Mutating a minibinder against a nuclear transport factor 2 family protein

The target was a nuclear transport factor 2 family protein from Flavobacteriaceae.

Target sequence: MRTTLILLLVFLQYNSFAQGDTSLSEIEKINRTIFLYIDGTANGEPEKVKQAFHPDFNLYSVTEQDSLQVWRGEDYISKIKIGEKSKRIGRVISIDFEHNTAIAKAEIVIPNFRIFTDYFLLLKYKGSWKIIHKSYTYRDF

Starting minibinder: MTVAELLAAARALPKEGKHAASVLWRDAETGELVPLLFYSDEPVTFPRSTTTDETEALDEGLEAAREVLERRLQ

This is the structural model for those sequences.
Amino acid sequence: MRTTLILLLVFLQYNSFAQGDTSLSEIEKINRTIFLYIDGTANGEPEKVKQAFHPDFNLYSVTEQDSLQVWRGEDYISKIKIGEKSKRIGRVISIDFEHNTAIAKAEIVIPNFRIFTDYFLLLKYKGSWKIIHKSYTYRDF
Amino acid sequence: MTVAELLAAARALPKEGKHAASVLWRDAETGELVPLLFYSDEPVTFPRSTTTDETEALDEGLEAAREVLERRLQ
Repeated sequence: MRTTLILLLVFLQYNSFAQGDTSLSEIEKINRTIFLYIDGTANGEPEKVKQAFHPDFNLYSVTEQDSLQVWRGEDYISKIKIGEKSKRIGRVISIDFEHNTAIAKAEIVIPNFRIFTDYFLLLKYKGSWKIIHKSYTYRDF
Repeated sequence: MTVAELLAAARALPKEGKHAASVLWRDAETGELVPLLFYSDEPVTFPRSTTTDETEALDEGLEAAREVLERRLQ
């Protein structure tokens, strides 16, 4: 019984190697990267956010006083409280890519609070899509 | 169009082109929010969100997706 299960799992691994045609498209990978960010912030999972972003990323916005606000990426991630839930209802409005570079736009609704509009620049590097830049704004409700 | 038909139509679109968009929907059996991705040869356009109510925001996303899919199926 247990031996049979182990052999079945090994057999499934062989079949996965033979079935490379089920790989995700570049657009599916970009969308997954964006939702790592959305889910990571929604569920207090800083490791997902870290996986979505290039290590040297920053977040940019313009304040009400017409000044540039910059969040250094590592500072932003350090503020995520592990396990703290905050719902995010995300839409990816557009993804546009060429080869190893992309732009994307998303709206993120935080229930009973704000709607963020996020613009992303992404690069595919060392085998994965990473967000290197986010500019954003929001609407209060 | 029902939500099930909408989901099936979105999943049947070719996975090709340089443009895409996605919305979240709530899987009734798991309760989880799951993305629904659309491909396009042309830029996709969604109306701006108008509400921060959770149920209404999810419904707005599905309606935006329905409009895109209906145009693609013409």

Every structure and every effect on binding described here was predicted by computation, not measured.

Step 1. The call for A to R at binder position 21 was that predicted binding went sharply down. A21, in the first strand, had only grazed the target's V92 and I93. With arginine, the complex could not be modelled reliably, so we can only infer that a long, charged side chain fitted badly there. The starting sequence remained the working design.

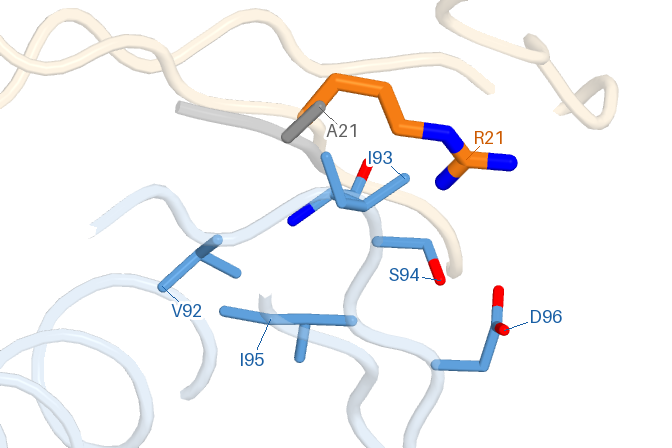
A to R at binder position 21 beside target V92 to D96, with the old side chain gray, the new one orange and target residues blue. Dashes in these pictures mark polar contacts in a single prediction; the text counts only contacts that most of the models share.

Step 2. Changing E to P at position 54 made predicted binding essentially no different. E54, in the second helix, had rested against target K87, I89 and P111 and formed a salt bridge with K87. Proline kept only the contacts with I89 and P111, while those along the binder's first strand reshuffled. The salt bridge seemed dispensable, and we kept E54.

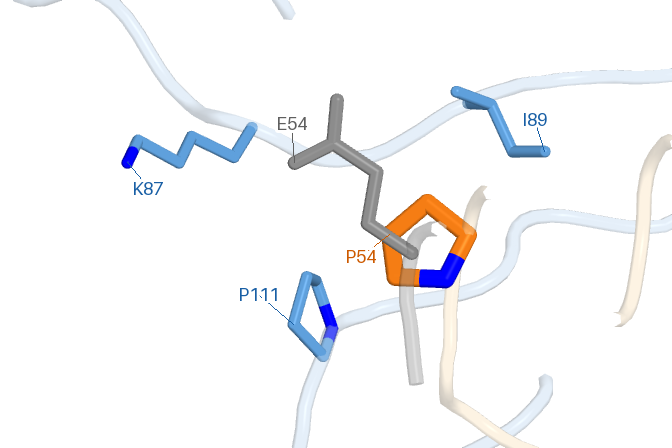
E to P at binder position 54, with target K87, I89 and P111.

Step 3. On the matter of A to Y at position 20, predicted binding suffered. A20 had nestled against target I27 and I95, its backbone hydrogen-bonded to that of I95. The tyrosine variant gave no trustworthy arrangement of the complex and was dropped. Plausibly, the ring was too large for a place where the backbones ran so close.

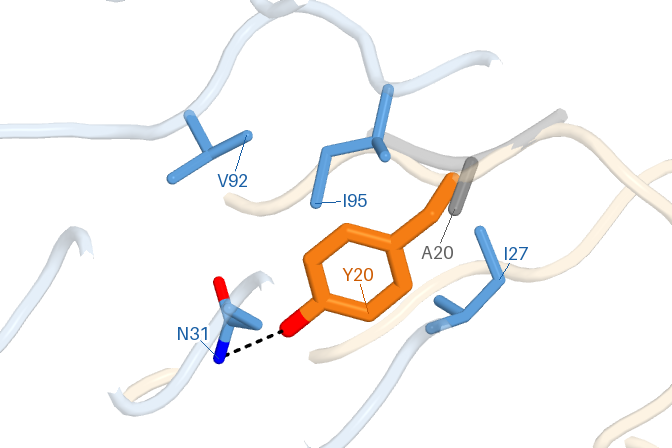
A to Y at binder position 20, with target I27, N31, V92 and I95.

Step 4. With A to G at position 20, the binder's modelled engagement with the target likely intensified. Glycine gave up the side-chain contacts with target I27 and I95 but kept the backbone hydrogen bond to I95. Nearby, binder K18 gained a backbone bond with target F97, while binder Y39 lost its hydrogen bond to target S25. Removing the methyl group may have let the strands pair more comfortably. G20 entered the working design.

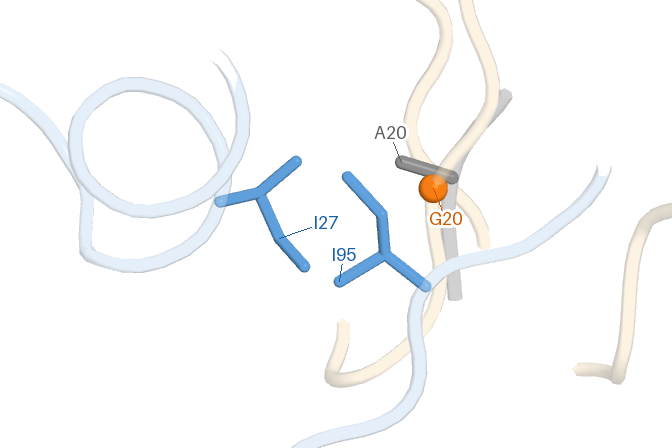
A to G at binder position 20, with target I27 and I95.

Step 5. Consider G to Q at position 61. Relative to the working design, predicted affinity was neither raised nor lowered. Glycine, in the second helix, had scarcely reached target R91, whereas glutamine lay against it. However, binder S49 lost its hydrogen bond to that arginine and its contact with target I115. Gains and losses may have cancelled, and G61 stayed.

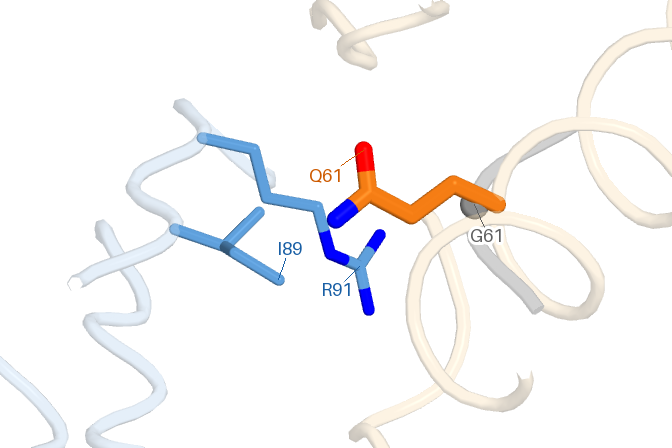
G to Q at binder position 61, with target I89 and R91.

Step 6. G to A at position 61 was predicted to be unfavorable for binding. Alanine, like glycine, only brushed target R91, and no other contact changed. The contacts did not explain the loss, and simple crowding was a poor explanation because the larger glutamine had been tolerated. We again kept glycine.

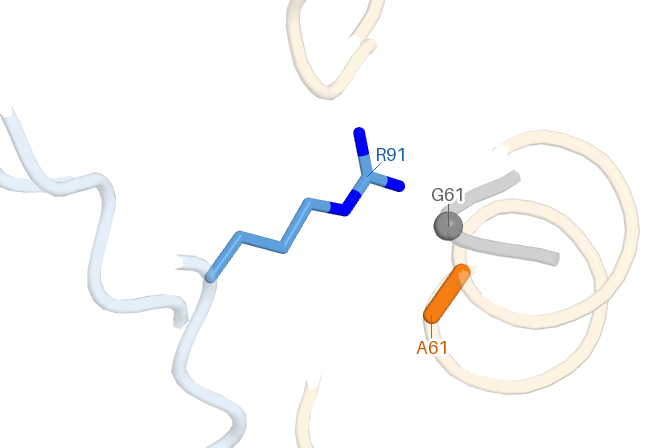
G to A at binder position 61, with target R91.

Step 7. For S to W at position 22, the call was that predicted binding went down. S22, in the first strand, had hydrogen-bonded to target N31 and paired with the backbone of V92. Tryptophan preserved those bonds and pressed against target N31, F35, I38 and V92, but binder L37 lost touch with target I27. The bulky ring may have disturbed the neighboring fit despite covering more surface, and it was not kept.

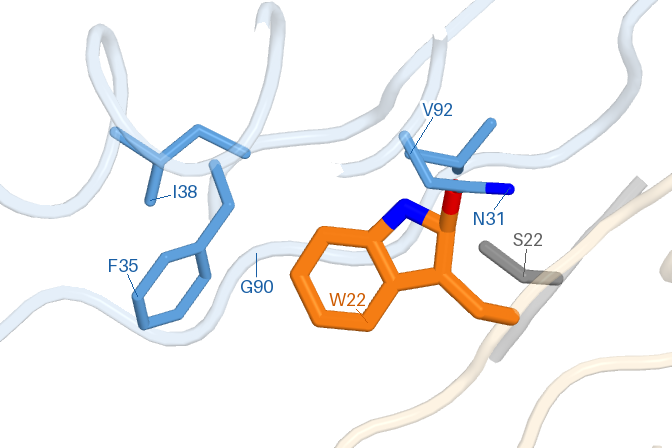
S to W at binder position 22, with target N31, F35, I38, G90 and V92.

Step 8. Changing A to K at position 57 made predicted binding weaker. A57, in the second helix, had sat against target V109. Lysine also reached target I89 and formed a salt bridge with E107, but brought its positive charge close to R91. Meanwhile, binder T52 lost its packing against target N112 and R114. Repulsion and a shifted loop may have outweighed the salt bridge, so A57 stayed.

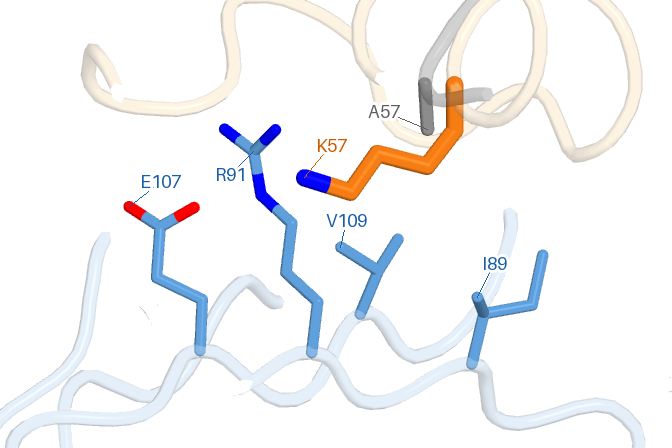
A to K at binder position 57, with target I89, R91, E107 and V109.

Step 9. As for R to K at position 48, predicted binding was unaffected. Either loop residue leaned against target R139, placing positive charge beside positive charge. The mutation preserved both the contact and the possible repulsion, so it told us little about whether that charge was harmful. We retained R48.

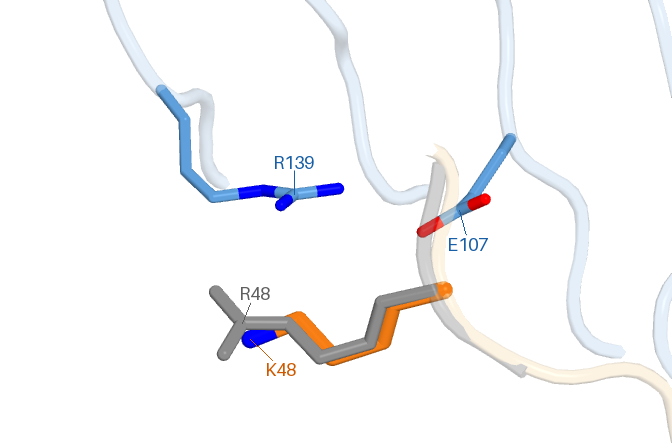
R to K at binder position 48, with target E107 and R139.

Step 10. With T to Y at position 51, modelled engagement with the target likely faded, and by a large margin. T51, in the same loop, had lightly touched target V109, I115 and F141. Tyrosine settled against V109, but binder S49 lost contact with target I115, and binder T52 with target N112 and R114. The ring appeared to pry its neighbors away, and the mutation was discarded.

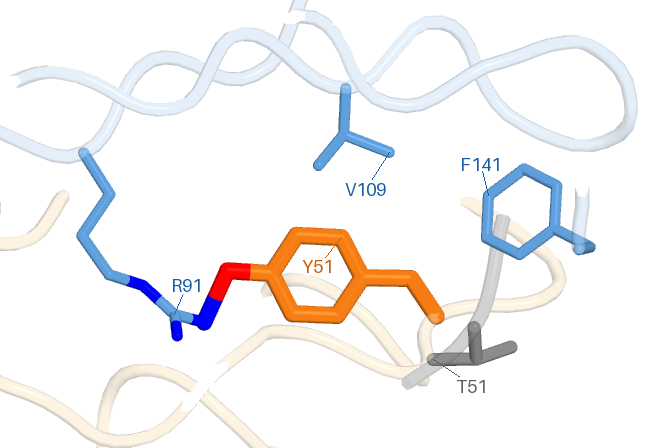
T to Y at binder position 51, with target R91, V109 and F141.

Step 11. Take E to S at position 54. Predicted affinity was about level with that of the working design. Serine lost the salt bridge with target K87 and only skimmed K87, I89 and P111. Together with the proline result, this suggested that the position contributed less than its contacts implied. E54 remained.

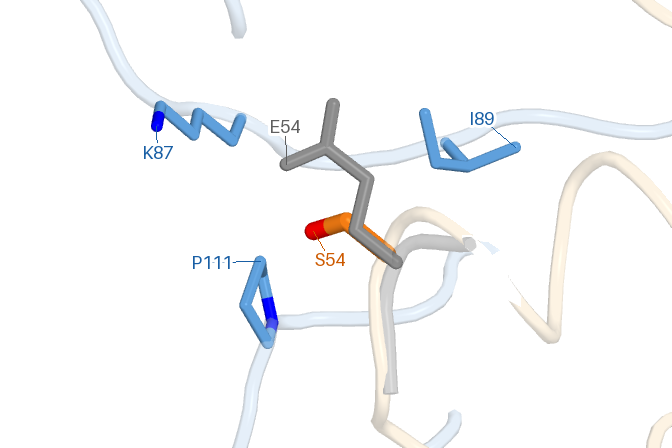
E to S at binder position 54, with target K87, I89 and P111.

Step 12. K to Y at position 18 was neutral for predicted binding. Tyrosine gave up the lysine's salt bridge with target E98, but still lay against target F97 and kept the backbone hydrogen bond to it. At this end of the first strand, backbone pairing probably mattered more than charge. We kept K18.

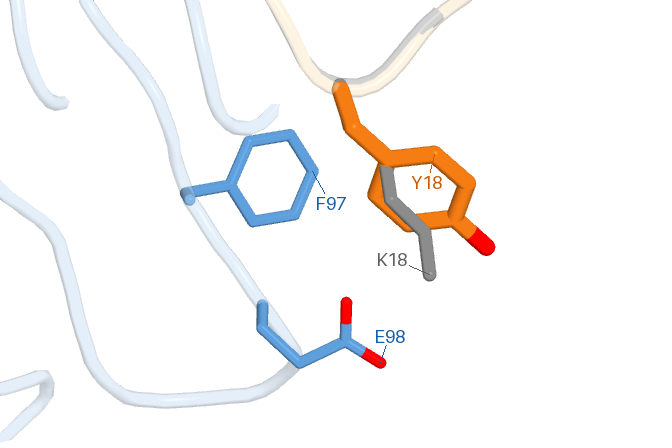
K to Y at binder position 18, with target F97 and E98.

Step 13. The call on T to S at position 45 was that predicted binding went up. Both loop residues made only glancing contact with target I93, but with serine present, neighboring binder F46 gained contact with target R91. Losing threonine's branch may have helped the loop settle, though the contacts offered only this indirect clue. S45 joined G20 in the working design.

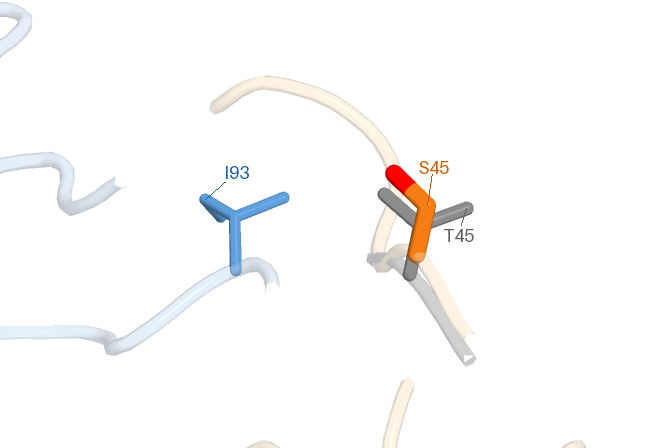
T to S at binder position 45, with target I93.

Step 14. Changing S to L at position 49 made modelled binding weaker. Serine had hydrogen-bonded to target E107 and touched I115, while backbone bonds tied it to E107 and R139. Leucine kept the backbone bonds, lost the others and lay against target R91 and E107. A hydrophobic group between charged residues was probably a poor substitute for a hydroxyl, and S49 stayed.

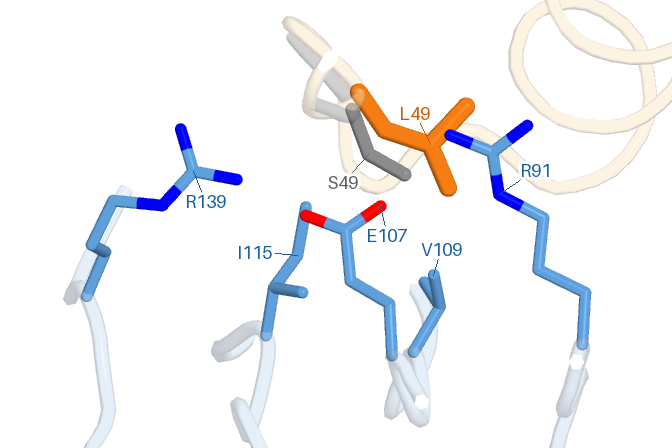
S to L at binder position 49, with target R91, E107, V109, I115 and R139.

Step 15. When it came to F to L at position 46, predicted binding improved. Like phenylalanine, leucine rested against target R91 and I93 and paired with the backbone of I93. Binder R48 gained a backbone hydrogen bond to target R91, although binder V23 and T52 lost contact with target R91 and V109, respectively. The smaller hydrophobic side chain may have seated the loop better. L46 was carried forward.

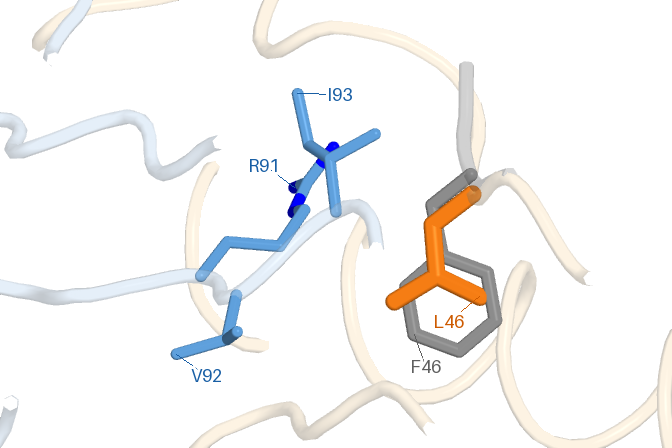
F to L at binder position 46, with target R91, V92 and I93.

Step 16. With R to L at position 72, modelled engagement with the target likely remained steady. Neither residue, near the end of the second helix, made lasting contact with the target, which was consistent with the unchanged outcome. We left R72 in place.

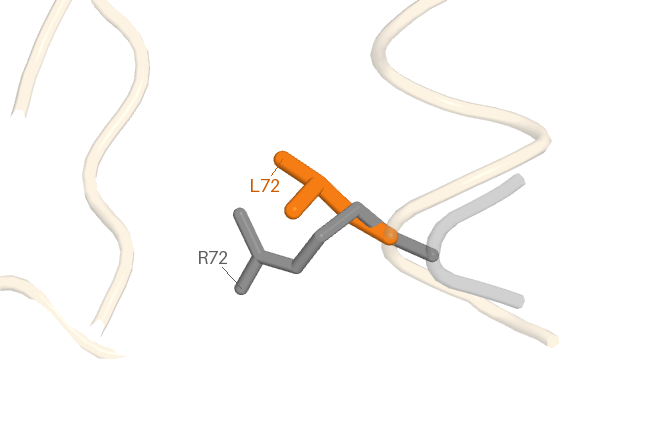
R to L at binder position 72, with no target residue close enough to draw.

Step 17. Consider L to F at position 33. Relative to the working design, predicted affinity was lowered. L33, in the second strand, had just reached target I89, whereas phenylalanine made no consistent contact with the target. Binder V23 regained contact with target R91. These small changes did not clearly account for the loss, and L33 stayed.

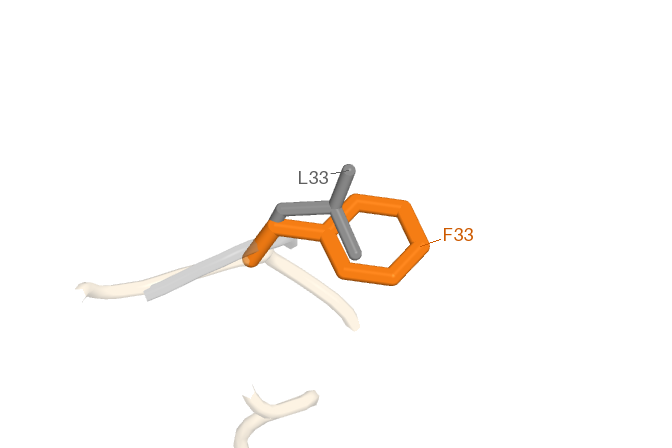
L to F at binder position 33, with the old binder laid onto the new pose and no target residue close enough to draw.

Step 18. G to A at position 20 was unfavorable for predicted binding. Alanine restored the contacts with target I27 and I95 and kept the backbone bond to I95, while binder Y39 switched its hydrogen bond from target E28 to S25. This reversal of step 4 supported the preference for glycine, now alongside S45 and L46. We kept G20.

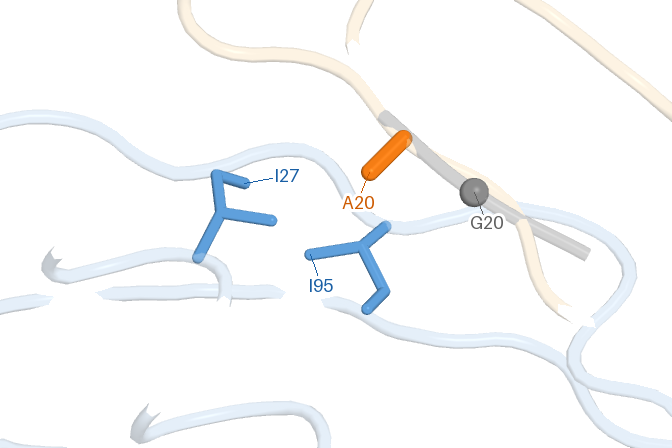
G to A at binder position 20, with target I27 and I95.

The best design overall came from step 15 and carried A to G at position 20, T to S at position 45 and F to L at position 46. Its predicted binding was far better than that of the start, and its interface was modelled with confidence.

Final minibinder: MTVAELLAAARALPKEGKHGASVLWRDAETGELVPLLFYSDEPVSLPRSTTTDETEALDEGLEAAREVLERRLQ

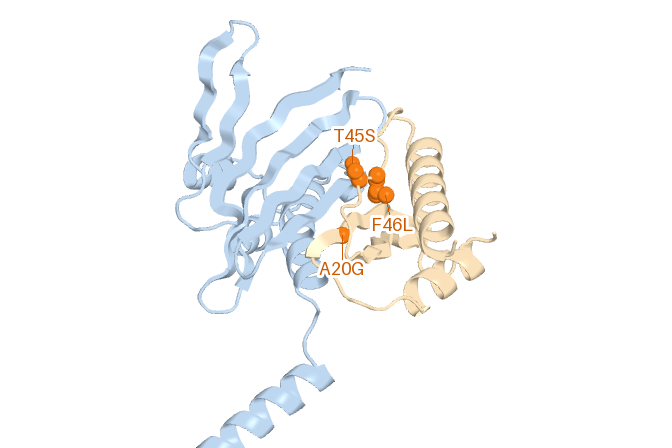
The whole final complex, with the target pale blue, the binder pale orange and side chains that differ from the start as orange spheres.

What did this target want from a binder? The predictions favored close backbone pairing, with binder positions 18, 20 and 22 bonded to target F97, I95 and V92. Glycine did best at position 20, and the small A21 and S22 fared better than bulky replacements. Around that strand, binder L24 lay against target F35, I89 and G90, while L37 and Y39 covered the helix bearing target I27 and E28. Binder L58 and E60 met target I89 and R91, respectively. These surrounding positions were never mutated, so their preferences remained untested.

The binder's loop carried the other main part of the interface, running from target I93 and R91 to E107, N112 and R139. There, the predictions favored serine at 45, leucine over phenylalanine at 46, a small hydrogen-bonding side chain at 49 and threonine over tyrosine at 51, with the untested T52 lying against target N112, R114, I115 and F141. Binder positions 18, 48, 54 and 72 tolerated the replacements tried.

Above all, the predictions argued against adding bulk at binder positions 20, 21, 22, 49 and 51, and against a lysine at 57, beside target R91. They also disfavored phenylalanine at 33 and alanine at 61, for unclear reasons. Every mutation that improved predicted binding made a side chain smaller while preserving the backbone bonds to the target.